# Substitutions in a minibinder against the Arabidopsis VPS37 C-terminal domain

The target was the VPS37 C-terminal domain of vacuolar protein-sorting-associated protein 37 homolog 2 from Arabidopsis thaliana.

Target sequence: QEKLNELENQREEILKFYSPGSLLHRLQDAMNQVDEESEELQQKFMEKDIDTAAFVQKYKKLRSKYHRRALIHLAAKTSSIG

Starting binder sequence: MSEELRREIRRLRRRAYRLRRRARRILRRKIRRLARRGEEEEAVLVYAMLQDIDTFVEIYLEFPSRANSPLLEAYLEKFERDEEAILRAIS

All structures and effects on binding described here came from computational prediction and should be read as plausible guesses, not measurements.

## Around target H67 and L71

The first mutant combined Q51D and I59T in binder helix 2 with F79T in helix 3. Binder Q51 had touched target K60, I59 had lain against target S64, H67, R68 and L71, and F79 had met target H67. The set was predicted to be very harmful, and the starting design remained the current lead. No reliable pose emerged, so no single substitution could be blamed.

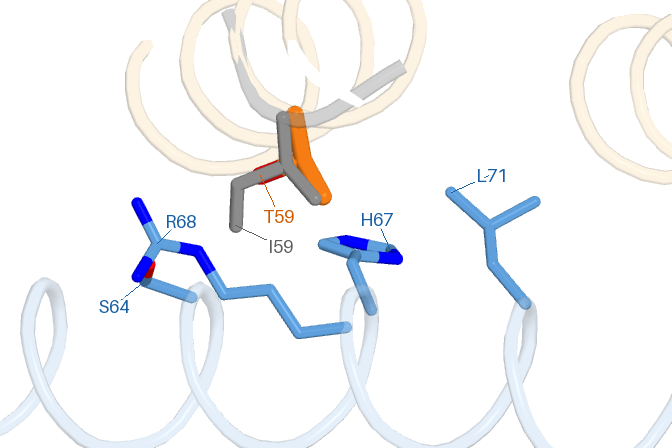
I59T near target S64, H67, R68 and L71, with the old binder overlaid on the new pose (old side chain gray, new orange, target residues blue). In every panel, a dashed line is a polar contact in that particular model; the text goes by what most predictions agree on, which may be fewer bonds.

The next mutant carried F56M in helix 2, F63M in the following loop and L71I in helix 3. Binder F56 had contacted target H67, F63 target L71, and the binder's own L71 target L74 and T78. These substitutions were expected to help greatly, and the mutant became the current lead. The methionines kept the same partners, while I71 lay against target A75 and T78. Binder Y60 and A74 now reached target L71 and L74, respectively, and Y75 moved its hydrogen bond from target H67 to the backbone of target L71. Flexible side chains replacing rigid rings may have let the helices settle better.

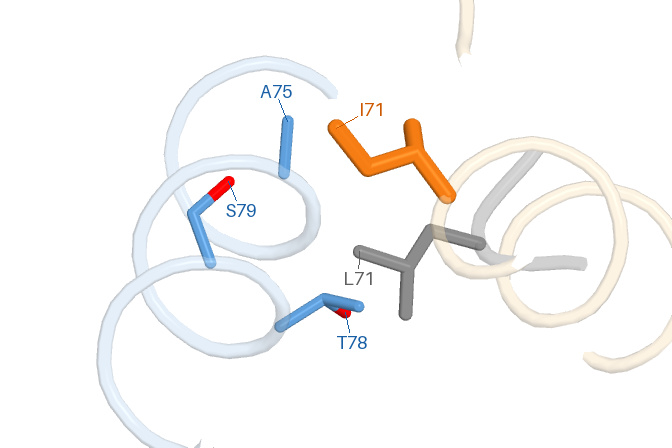
Binder L71I beside target A75, T78 and S79, with the old binder overlaid on the new pose.

## Along binder helix 2 and into helix 3

A48M and D52Y in helix 2 were tested with P70N in helix 3. Binder A48 had rested on target F55 and Y59, D52 had formed a salt bridge with target R63 and a hydrogen bond with target H67, and P70 had grazed target T78. The combination was expected to hurt badly. The binder could not be placed with confidence, perhaps because a charge pair was removed and bulk added where the helices met.

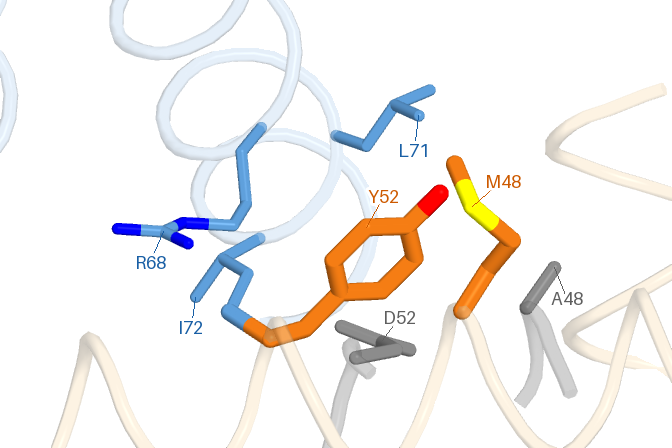
D52Y and A48M, with target R68, L71 and I72 drawn and the old binder overlaid on the new pose.

Another mutant joined E41P and V46A in helix 2 to the loop reversion M63F. Binder E41 had touched target F45 and M46 and paired with target K48, V46 had lacked a steady partner, and M63 had contacted target L71. It was predicted to be strongly harmful. Its pose was uncertain; proline may have disturbed the helix, although its effect was not isolated.

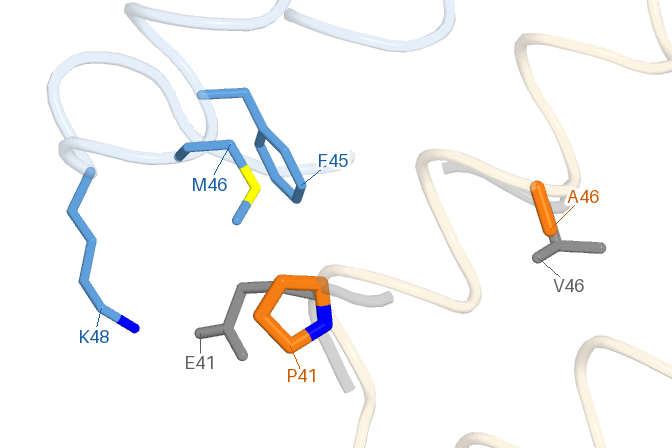
E41P and V46A with target F45, M46 and K48.

A48L, I59Y and P70Q replaced the alanine facing target F55 and Y59, the isoleucine on target H67, R68 and L71, and the proline skimming target T78. Together they were expected to hurt severely. No dependable arrangement was found, possibly because the larger side chains on helix 2 did not fit against the target.

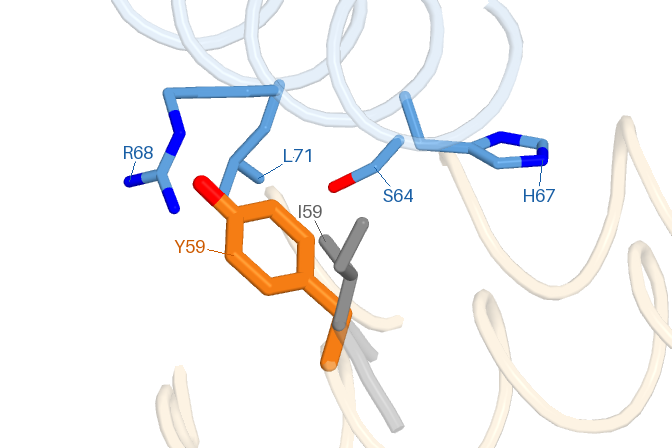
I59Y with target S64, H67, R68 and L71.

Q51L, D52P and I71Y altered binder residues that had engaged, in turn, target K60, target R63 and H67, and target A75 and T78. This mutant was predicted to be highly harmful, and its position on the target was unresolved. Proline at 52 was a plausible cause, since it removes both the carboxylate and a backbone hydrogen bond donor within the helix.

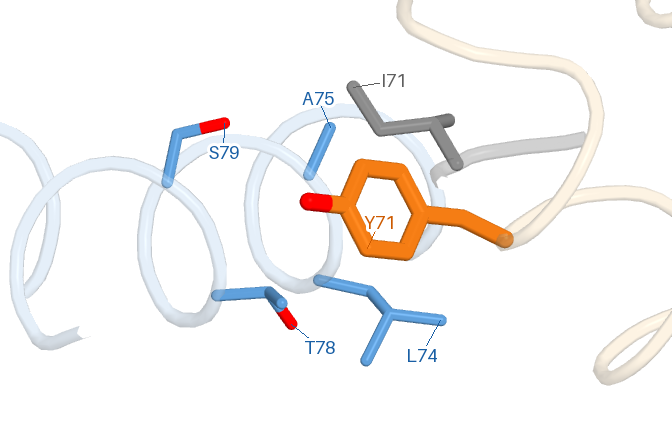
I71Y near target L74, A75, T78 and S79, with the old binder overlaid on the new pose.

Hydroxyl groups were introduced by V44T and Q51T in helix 2 and I71S in helix 3. Binder V44 had sat against target F45, T52 and F55, Q51 against target K60, and I71 against target A75 and T78. The substitutions were expected to hurt greatly. The threonines retained the old contacts and S71 hydrogen-bonded to target T78, but binder I59 and Y60 lost target L71, and A74 lost target L74. The polar interactions gained probably did not repay the loss of nonpolar packing.

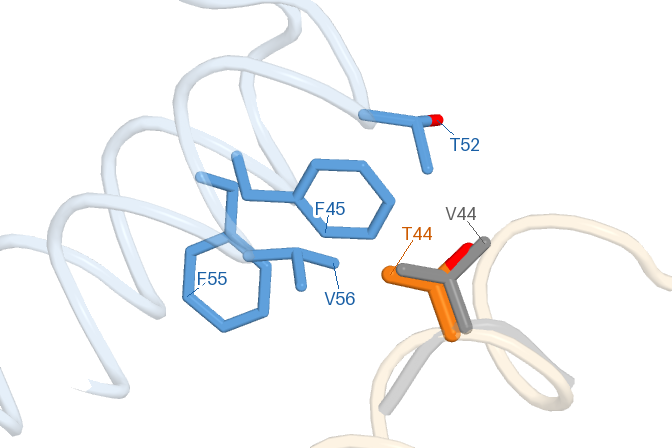
V44T with target F45, T52, F55 and V56.

E41P was then combined with V44Y and P70I. Binder E41 had contacted target F45, M46 and K48, V44 target F45, T52 and F55, and P70, faintly, target T78. The result was predicted to be very harmful. Without a trustworthy pose, helix distortion by proline and crowding by tyrosine remained conjectures.

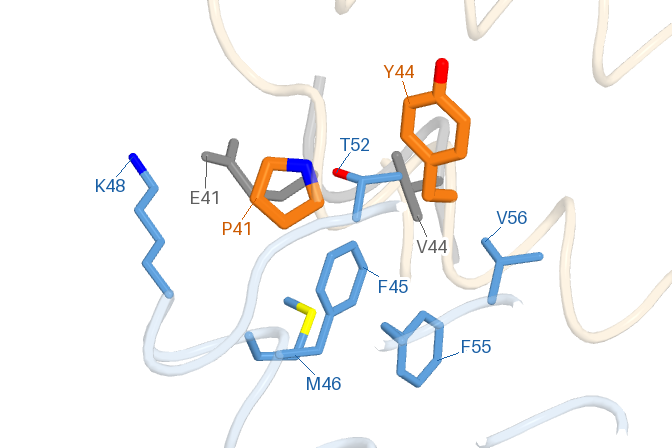
V44Y and E41P with target F45, M46, K48, T52, F55 and V56.

T55A and I59T shortened side chains one turn apart on helix 2, the first of which had touched target S64 and the second target H67, R68 and L71. The pair was predicted to be helpful and was carried into the current lead. Binder A55 met target R63 and S64, T59 kept the isoleucine's partners, and D52 gained a backbone hydrogen bond with target H67. Smaller residues may have allowed a closer approach. I59T had also been in the first mutant, so that result likely depended on its companions or on the different background.

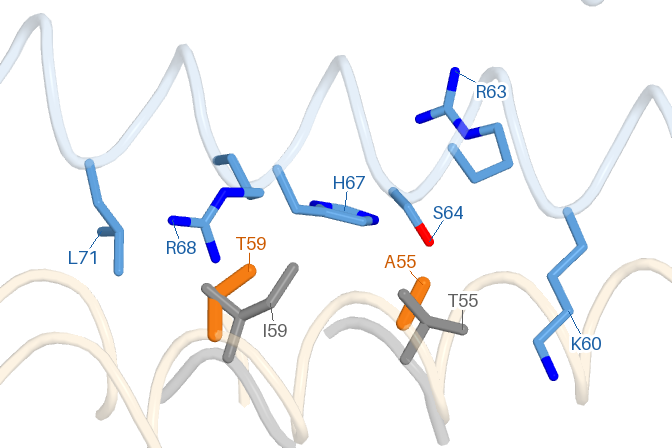
I59T and T55A with target K60, R63, S64, H67, R68 and L71.

## The nonpolar patches at target F55 and L74

Y47L and Q51L in helix 2 accompanied Y75F in helix 3. Binder Y47 had touched target V56 and Q51 target K60, while Y75 had covered target L71, L74 and A75 and hydrogen-bonded to the target backbone. Expected to help slightly, this mutant became the current lead. Binder L47 met target F55, L51 spanned target F55, V56 and Y59, and F75 kept the ring's packing. Binder D54 and E58 formed salt bridges with target K60, whereas E41 lost its bridge to target K48 and V44 traded target T52 and F55 for M46. Better coverage of the nonpolar patch may have narrowly outweighed the losses.

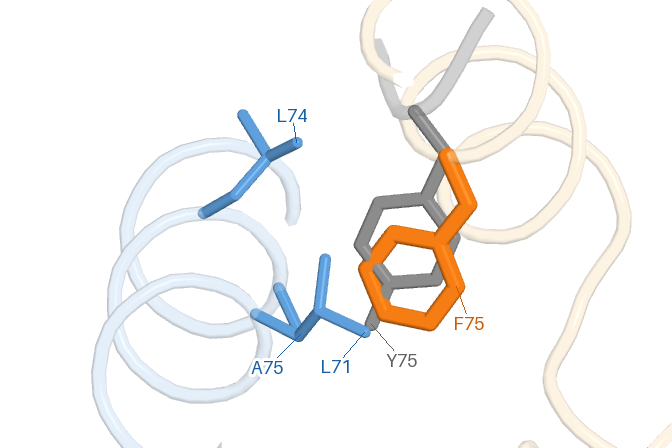
Y75F with target L71, L74 and A75.

I71F and F75W enlarged helix 3 residues that had lain on target A75 and T78 and on target L71, L74 and A75, respectively. The enlargement was predicted to be harmful. Although F71 spread onto target L71 and L74, W75 only brushed them, and binder T59, Y60 and K78 all lost target L71. The bigger rings probably propped the surfaces apart.

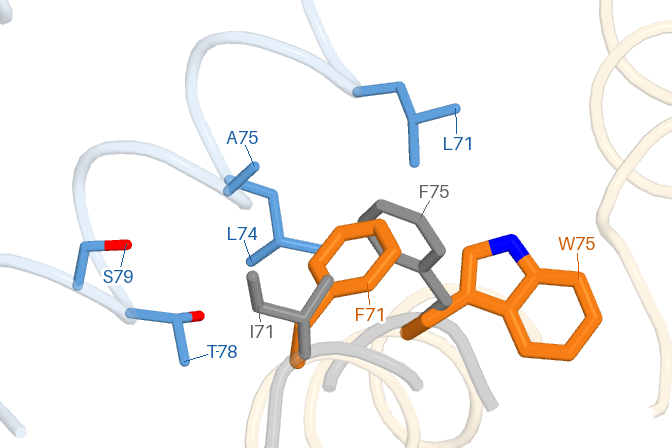
I71F and F75W with target L71, L74, A75, T78 and S79.

M56L, P70Q and K78W came next. Binder M56 had contacted target H67, P70 had just reached target T78, and K78 in helix 3 had lain along target L71 and L74. The mutant was expected to hurt considerably. It gave no reliable pose, leaving no contacts to explain the result.

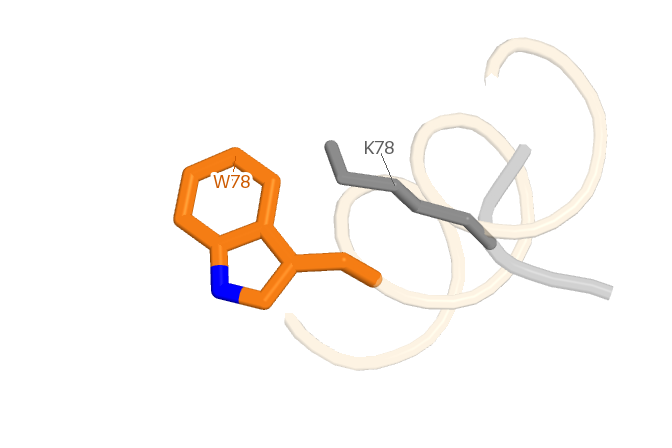
K78W, with the old binder overlaid on the new pose.

## Target K60 and the ends of the interface

R24E in helix 1 was combined with Y60L and I71T. Binder R24 had sat near the like charge of target K60, Y60 had touched target L71, and I71 target A75 and T78. This set was expected to hurt. Neither E24 nor L60 held a steady contact, T71 hydrogen-bonded to target T78, and binder L47 and L51 slipped off target F55. Lost packing apparently outweighed any relief of repulsion.

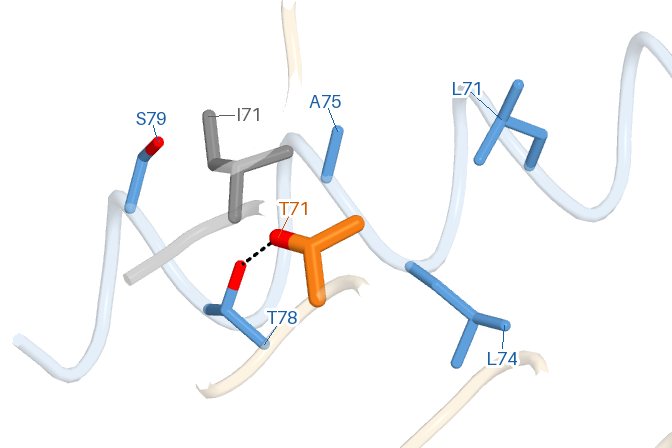
I71T with target L71, L74, A75, T78 and S79.

E41F, V44L and Y60F made helix 2 more hydrophobic. Binder E41 had by now only grazed target M46, V44 had touched target F45 and M46, and Y60 target L71. The substitutions were predicted to be harmless but brought no gain, and the current lead was retained. Binder F41 rested on target M46, L44 added target F55, and F60 still met target L71, suggesting that the tyrosine hydroxyl mattered little.

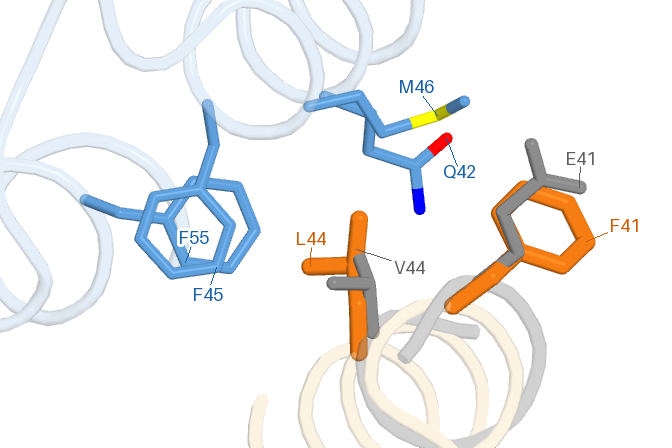
V44L and E41F with target Q42, F45, M46 and F55.

L47F changed a leucine lying on target F55, while S65E changed a loop residue with no steady target partner. The pair was expected neither to help nor to hurt and was not kept. Binder F47 reached target F55 and V56, but D54 and E58 lost their salt bridges with target K60. Either these effects cancelled or each was small.

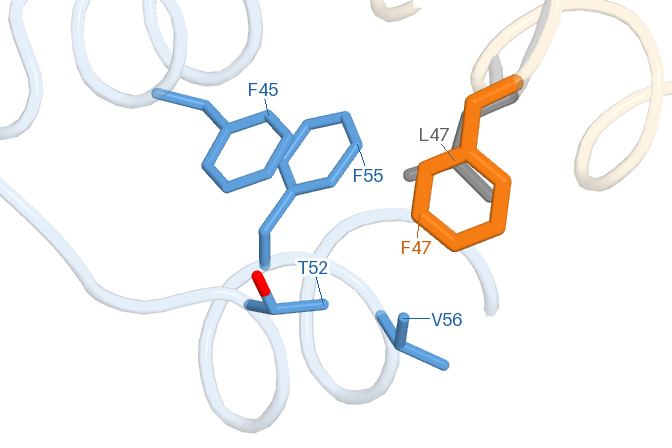
L47F with target F45, T52, F55 and V56.

D54E, M56T and A74F replaced binder residues that had engaged target K60, H67 and L74, respectively. This combination was predicted to be harmful. Binder E54 preserved the salt bridge and T56 hydrogen-bonded to target H67, but F74 shifted to target T78, which I71 no longer touched, and Y60 lost target L71. The ring at 74 may have displaced its neighbours.

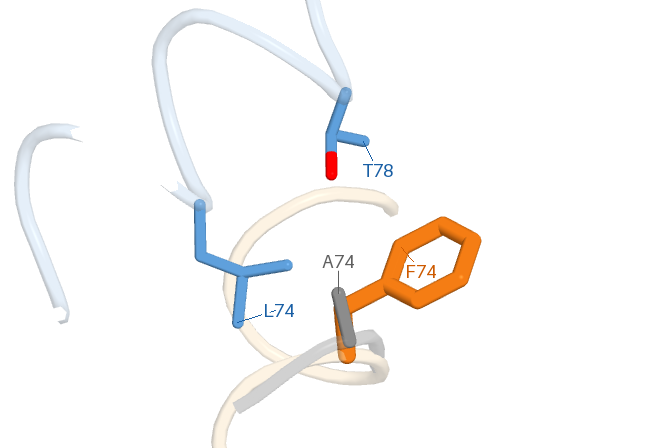
A74F with target L74 and T78.

## The interface as a whole

The best design was the current lead left by the Y47L, Q51L and Y75F mutant, which also carried T55A, F56M, I59T, F63M and L71I. Relative to the start, these substitutions together were predicted to be very helpful.

Final binder sequence: MSEELRREIRRLRRRAYRLRRRARRILRRKIRRLARRGEEEEAVLVLAMLLDIDAMVETYLEMPSRANSPILEAFLEKFERDEEAILRAIS

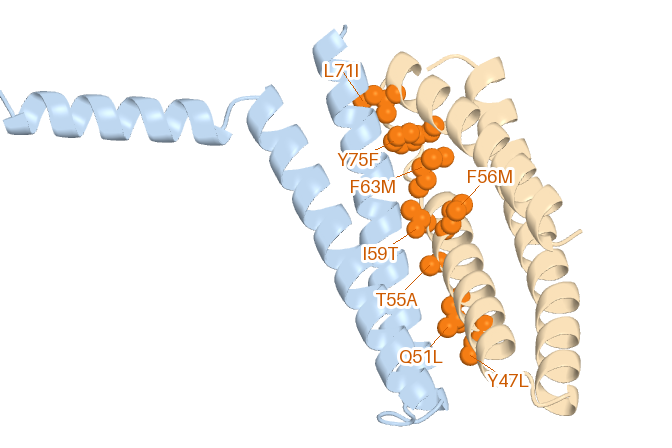
The final complex, with the target pale blue, the binder pale orange and side chains differing from the start as orange spheres.

The predictions favored a binder helix 2 with nonpolar residues at 44, 47 and 51 over target F45, M46, F55, V56 and Y59, and small residues at 48, 55 and 59. Acidic D52 faced target R63 and H67, E62 faced target R68, and flexible M56 lay on target H67. The bridges from binder D54 and E58 to target K60 seemed more dispensable. Over target L71, L74, A75 and T78, the preferred binder residues were an aromatic at 60, isoleucine at 71, alanine at 74, phenylalanine or tyrosine at 75 and lysine at 78.

The predictions disfavored mutants with proline in helix 2, added bulk at binder 48, 52, 59, 74, 75 or 78, or an aromatic or small polar residue at binder 71. Loss of the contact between binder Y60 and target L71 repeatedly accompanied poorer predictions. Because every mutant carried several substitutions, these preferences remained inferences from combinations.